A small protein binder on a MoaD/ThiS family protein

The binder studied here covers a patch of strands and adjoining loops on a MoaD/ThiS family protein from Kocuria, reaching to the tail at the end of the chain. The patch mixes exposed hydrophobic side chains with small polar residues and arginines. All structures and binding outcomes here are computer predictions, not measurements.

Target sequence: MTVHYFAAAKAARGVETEELDISDLGNGSPTTLADVLAHLGSAHTEGRASGKTLTEVFARCTFLVDGTSSRREDAVPSTGRLDIMPPFAGG

Starting binder, 92 residues: GDWRVQSIDGDVPVRIYDQTVDGDIIRFKIEVNGKTYDVTVHKKDLEVLLNLTAEERAKGVRYHVVYTDSDGNRFFIVFSEKRRIVWVVRLN

Backbone model:
């Protein structure tokens, strides 16, 4: 699947997009969003953006799987797009 | 004053204007890189955002839609509980 990082998530990861093979992350079960986020957080531990790690940024993000807001327990397709959207603080 | 939020990351300035609500139809314009997009969405197409922070909920953030035009331009559009635009992120 293709992963897209926005704003603070892009700064924390250091790239805007990457291709990810998720076939083995579910360990025989359907891969969940939680499995993907755990993998990305364990693979990228540097505190790039203001000292925050990718895992710390994920705690406050909205996640879109093929344009639909998804929960961590939801299964994700082996193909498609994940968008990682930091909080919408405005005003 | 309206509670409006433009682009999250600020990479590309986004301007939102001429929002109208006519029954279940929401219309508005998005301007980005000098190009204007006429957007029409139906209230039934709005999806509830999951995993909202306490801050976002307190500001009335509630719904989203992904809009794709005929040229493949994609926007993530966030609405308040009153169906006013709060945030737009260009996805491509």

At the start, the binder's F76, V78, W87 and V89 form a hydrophobic face against the target's F6, L64, M85 and F88. Nearby, the binder's L50 lies along target residues S69 to R71, and its E55 forms a salt bridge with target R60. Each trial mutates the baseline, the best binder so far, and is compared with it.

Trial 1, D9S/E56T/L91I, is expected to reduce affinity. In the baseline, loop residue D9 grazes target F6 and K10, helix residue E56 rests on target P87 and F88, and loop residue L91 touches target F6 while hydrogen-bonding through its backbone to target R81. The mutant has no reliable pose, so the loss cannot be traced to any one mutation. None is kept.

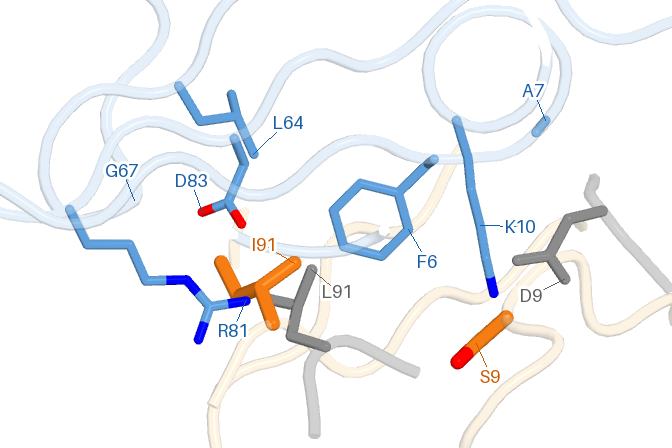
L91I and D9S near target F6, K10, L64 and R81, with old side chains gray, new ones orange and target residues blue. In every panel, a dashed line is a polar contact in that particular model; the description keeps to bonds found in a majority of the models.

Trial 2, I8F, leaves predicted affinity essentially unchanged. The loop isoleucine has no steady partner, whereas the phenylalanine reaches target F6. This aromatic contact apparently adds little, and I8 stays.

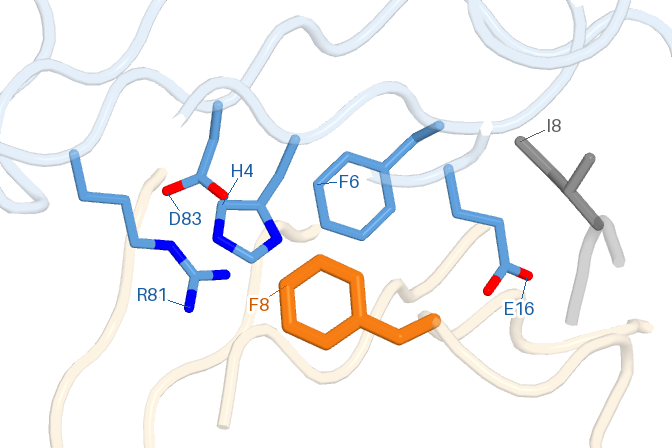
I8F with target H4, F6, E16 and R81.

Trial 3, L50R/E56D, scores level with the baseline and is set aside. Loop residue 50 gives up target S69 and S70 and lies against target R71, bringing like charges together. The shorter D56 only brushes target P87 and F88. Neither change looks helpful, yet the pair is tolerated.

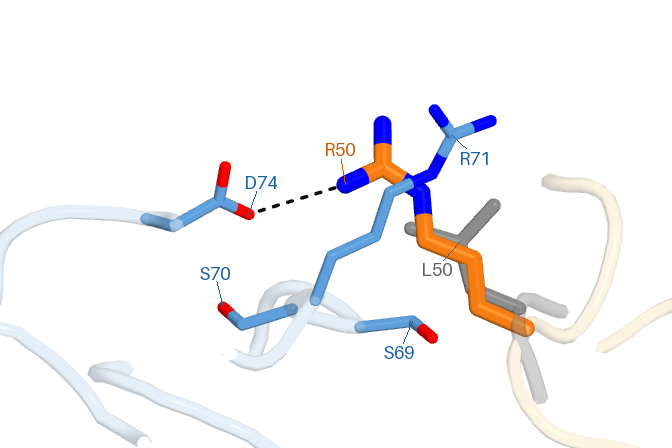
L50R beside target S69, S70 and R71.

In trial 4, L50D, predicted affinity again holds steady. The aspartate loses the leucine's contacts and finds no salt bridge with target R71. The pose shifts, moving the binder's V66 from target G67 to target L64. The leucine seems to contribute little in this setting, though it remains in the baseline.

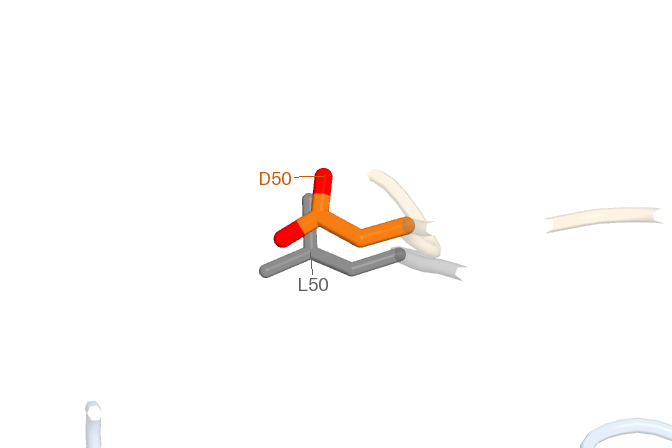
L50D, with no target residue close enough to be drawn.

Trial 5, H64Y, is expected to enhance affinity. The histidine, on a binder strand, simply touches target S69. Tyrosine keeps that contact, adds a hydrogen bond to the same residue and reaches target T62, while the binder's W87 gains target P87. A longer aromatic side chain with a hydroxyl tip plausibly suits these small polar neighbors. H64Y enters the baseline.

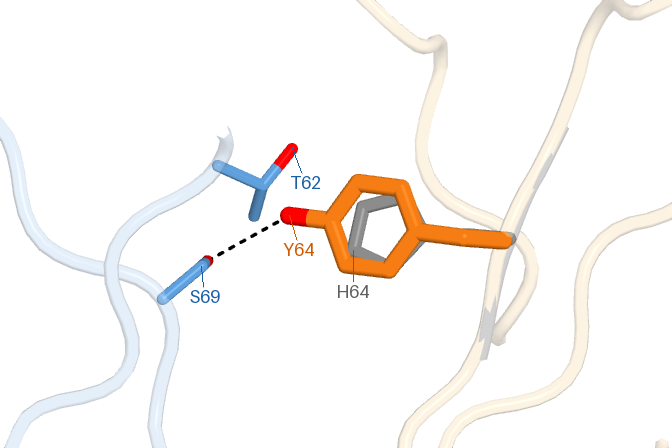
H64Y with target T62 and S69.

Trial 6, I8F/E56D/W87E, makes no appreciable difference to predicted affinity. F8 now meets target E16 and R81. D56 loses the salt bridge that E56 makes with target R60 in this baseline, but hydrogen-bonds to the backbone of target F88, and the binder's E55 pairs with that arginine instead. On its strand, E87 trades tryptophan's broad coverage of target A7 and P87 to A89 for contact with target F88 and a hydrogen bond to the backbone of target A89. Polar gains may offset lost packing. The baseline stands.

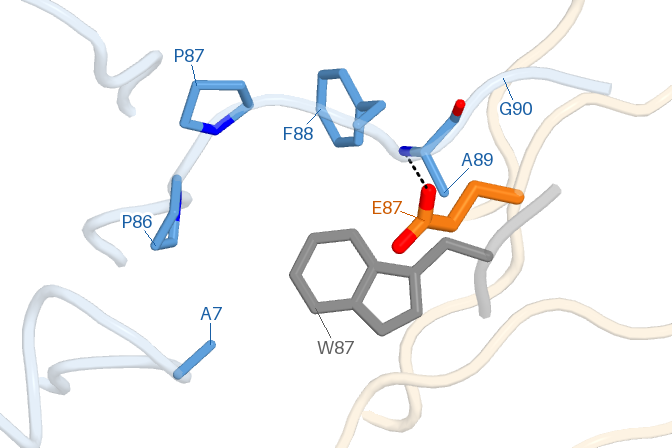
W87E among target A7, P87, F88 and A89.

Trial 7, Q6R/Q19V/L50F, gives what is expected to be a stronger binder. Neither glutamine has a steady contact; R6, on a strand, just reaches target G91, and loop residue V19 stays clear. L50 has lost its hold in this baseline, whereas F50 lies across target S69, S70 and R71 and hydrogen-bonds through its backbone to target S69. The binder's E55 also pairs with target R60. The broad ring is a plausible source of the gain, but it is not tested alone. All three mutations are carried forward.

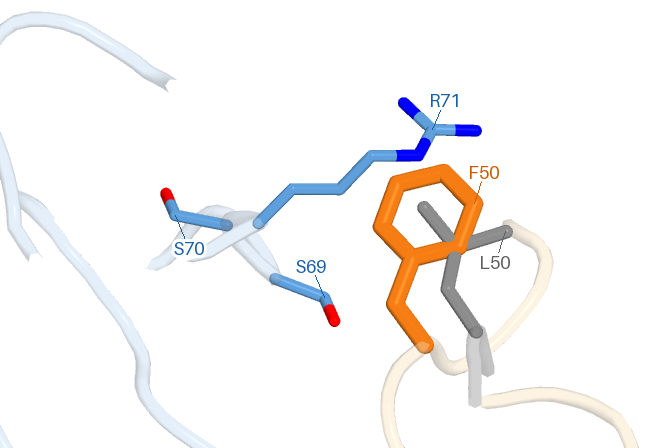
L50F against target S69, S70 and R71.

With trial 8, E56Q, predicted affinity increases. The glutamate touches target P87 and F88 and hydrogen-bonds to the latter's backbone. Glutamine merely skims the proline, while the binder's N51 gains target T62. These contacts do not readily explain the gain, though a neutral amide may be easier to accommodate than a charge beside nonpolar rings. Q56 is retained.

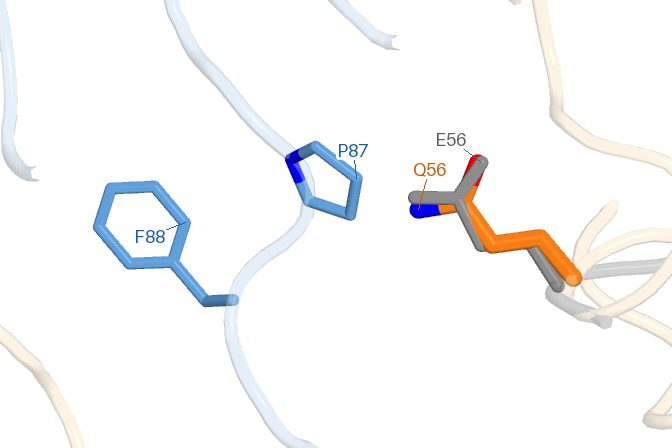
E56Q near target P87 and F88.

Trial 9, D9S, scores about the same as the baseline. Neither loop residue engages the target steadily, and a new contact between the binder's Q56 and target F88 brings no evident benefit. D9 stays.

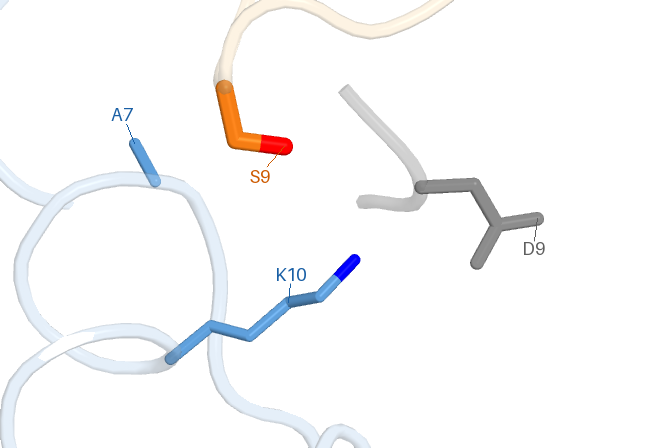
D9S near target A7 and K10.

Trial 10, Y67F, is predicted to be neutral and is not adopted. This strand position has no steady target contact with or without its hydroxyl. Elsewhere, the binder's L91 picks up target F6, to little effect.

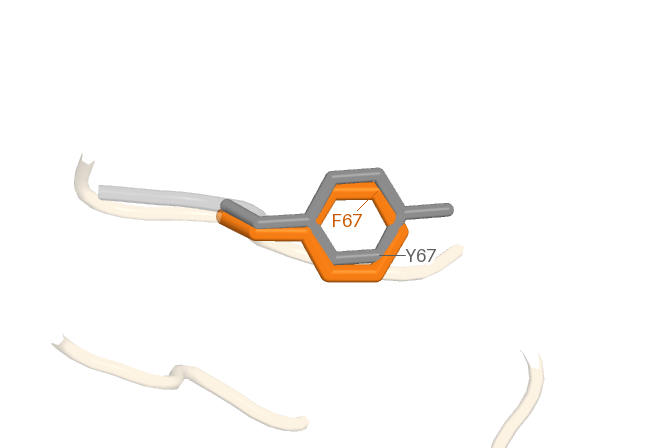
Y67F, with no target residue within drawing range.

After trial 11, V61I/L91F, predicted affinity is about where it was. In a binder loop, I61 reaches target F88, which valine does not, and the binder's L49, L52 and Q56 also close on that ring. F91 spreads over target F6, L64, D83 and M85 but loses the backbone hydrogen bond to target R81. The binder's N51 and T53 lose contacts too. Gains and losses may cancel, and neither mutation is kept.

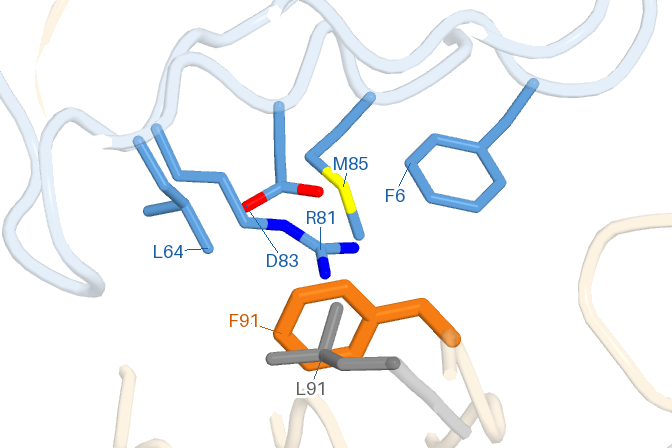
L91F among target F6, L64, R81, D83 and M85.

In trial 12, L49H, predicted affinity decreases sharply. Both loop residues touch target T62, but the neighbors suffer: the binder's F50 loses its backbone hydrogen bond to target S69, and its N51 loses a hydrogen bond to target R72. A polar ring in place of leucine may unsettle the whole loop. L49 stays.

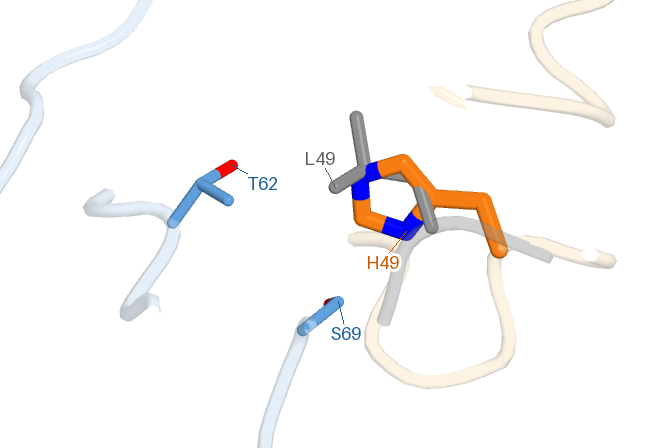
L49H beside target T62 and S69.

Trial 13, E47P/V61I, scores above the baseline. Loop position 47 has no steady target contact before or after, although proline could stiffen the loop. I61 again reaches target F88, now joined by the binder's I8. The binder's D9 gains target F6 and a hydrogen bond to the backbone of target A7, while its N51 loses the bond to target R72. Fuller burial of the target's phenylalanine is a reasonable explanation, but the two mutations cannot be separated. Both join the baseline.

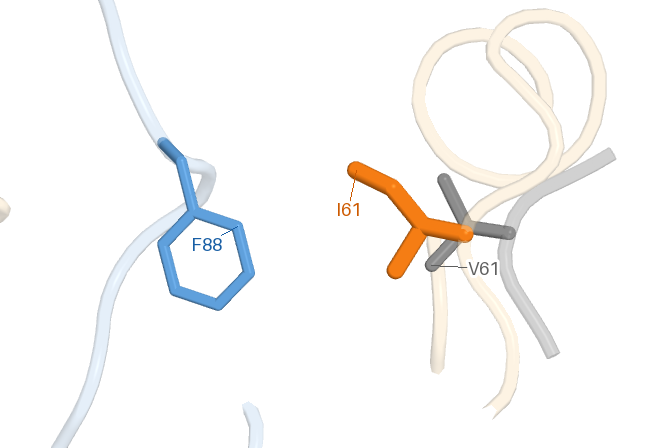
V61I with target F88.

Trial 14, N51L, is expected to produce a much weaker binder. The loop asparagine lightly touches target R60 to F63 and R72, whereas leucine settles on target F63. Farther away, the binder loses the contact of I8 with target F88, the salt bridge of D9 with target K10, and the hydrogen bond of R83 to the backbone of target G91. A hydrophobic group here may displace the binder as a whole. N51 is kept.

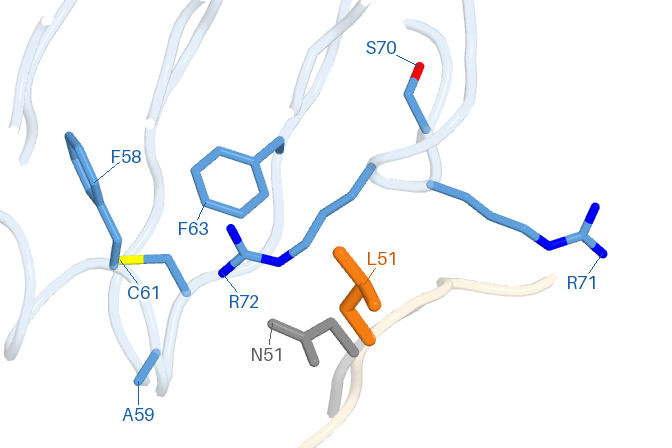
N51L near target C61, F63, R71 and R72.

Trial 15, L91F alone, scores below the baseline and is dropped. Leucine touches target L64 and makes the backbone hydrogen bond to target R81. Phenylalanine again covers target F6, L64, D83 and M85 at the expense of that bond. The binder's I8 also leaves target F88, and its D9 loses target F6 and the bond to target A7. The extra bulk appears to cost more than it gains, a cost that V61I may have masked in trial 11.

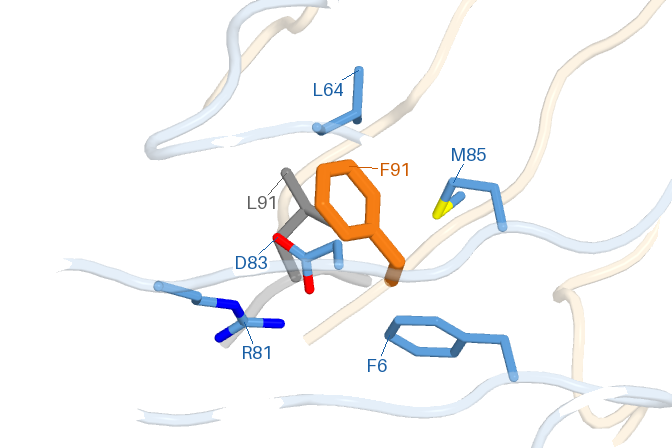
L91F with target F6, L64, R81, D83 and M85.

Trial 16, H42N/V66I/L91F, is expected to reduce affinity greatly. Of the two strand positions, 42 remains clear of the target and 66 keeps its contact with target G67. F91 touches target F6 and D83, and the backbone bond to target R81 passes to the binder's N92. The binder's I8 again leaves target F88, while its D9 loses target A7 and approaches the like charge of target E16. L91F probably contributes, but the contacts do not show why the drop is so large. The baseline is unchanged.

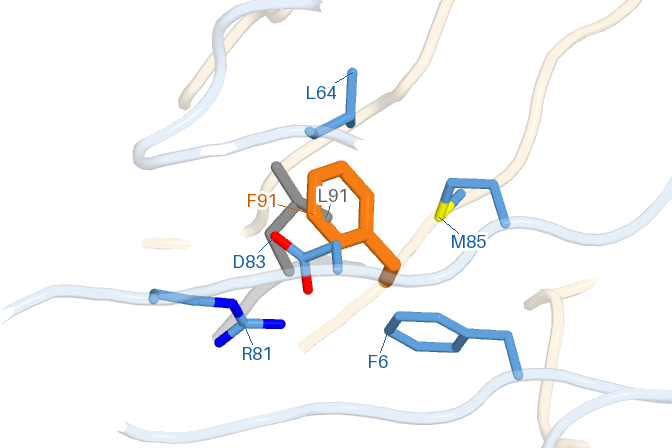
L91F shown against target F6, R81, D83 and M85.

With trial 17, D9G/N51W/Y64S, predicted affinity decreases steeply. No dependable pose emerges. The mutations remove the side chain that pairs D9 with target K10, replace the lightly touching N51 with a bulky ring, and remove the tyrosine that binds target S69. Any of these could be responsible, and all are discarded.

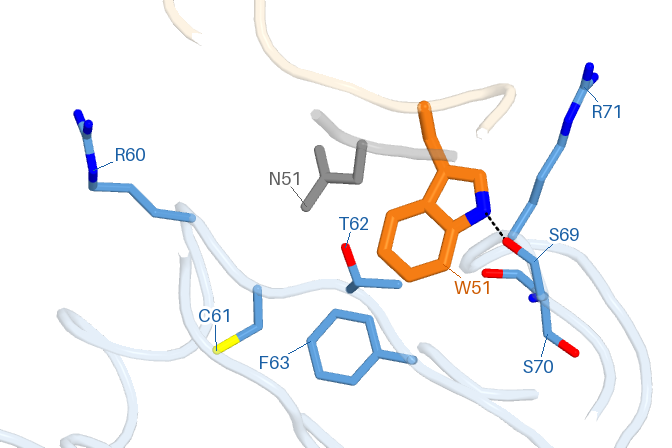
N51W near target R60, C61, T62, F63 and R71.

Trial 18, V48L/F50L/R83H, scores far below the baseline. Loop residue 48 grazes target S69 either way, and L50 keeps the same partners and backbone hydrogen bond as F50, though with a smaller side chain. In another loop, H83 loses the arginine's hydrogen bond to the backbone of target G91, and the binder's I85 also lets go of that glycine. The binder's D9 and Q56 lose target A7 and P87, respectively. Release of the target's tail may matter, but no mutation is isolated, and none is kept.

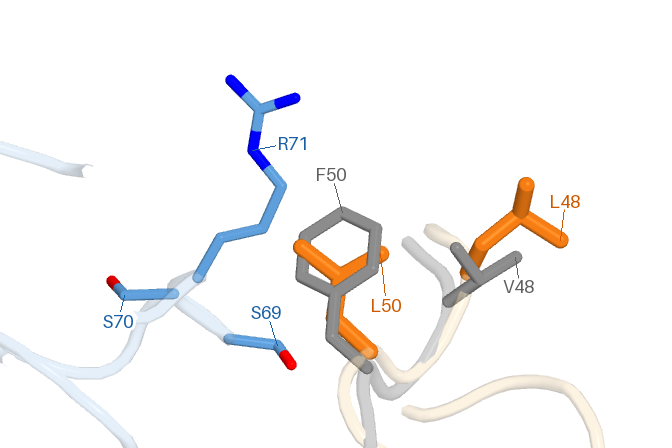
F50L and V48L beside target S69, S70 and R71.

The best design is therefore that of trial 13, carrying Q6R/Q19V/E47P/L50F/E56Q/V61I/H64Y. Its interface is modelled with confidence, and it is expected to be a far stronger binder than the start.

Final binder: GDWRVRSIDGDVPVRIYDVTVDGDIIRFKIEVNGKTYDVTVHKKDLPVLFNLTAEQRAKGIRYYVVYTDSDGNRFFIVFSEKRRIVWVVRLN

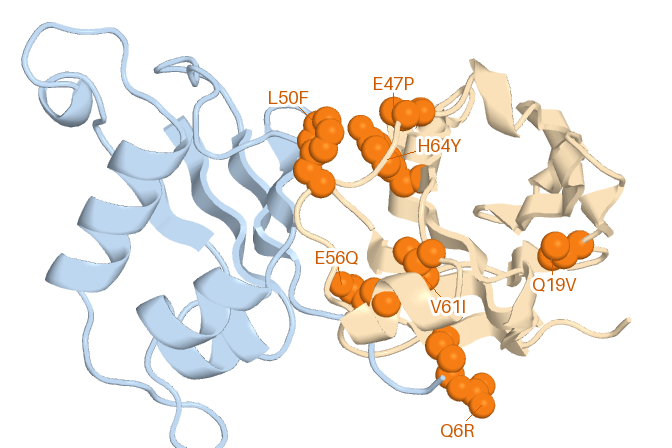
The final complex, with the target pale blue, the binder pale orange and side chains that differ from the start as orange spheres.

For this target, the predictions favor a binder that surrounds target F88 with hydrophobic side chains, here I8, L49, I61, F76, V78 and W87, and covers target F6, L64 and M85 with F76, V89 and L91. Along target S69 to R71 they favor aromatic residues that also hydrogen-bond: tyrosine at binder position 64 and, less certainly, phenylalanine at 50. Glutamine is preferred to glutamate at binder position 56. Polar links complete the modelled interface, from the binder's D9 to target A7 and K10, its R83 to target G91, and its L91 backbone to target R81. The predictions disfavor histidine at binder position 49, large hydrophobic residues in place of asparagine at 51, and phenylalanine in place of leucine at 91, where added packing comes with the loss of existing contacts.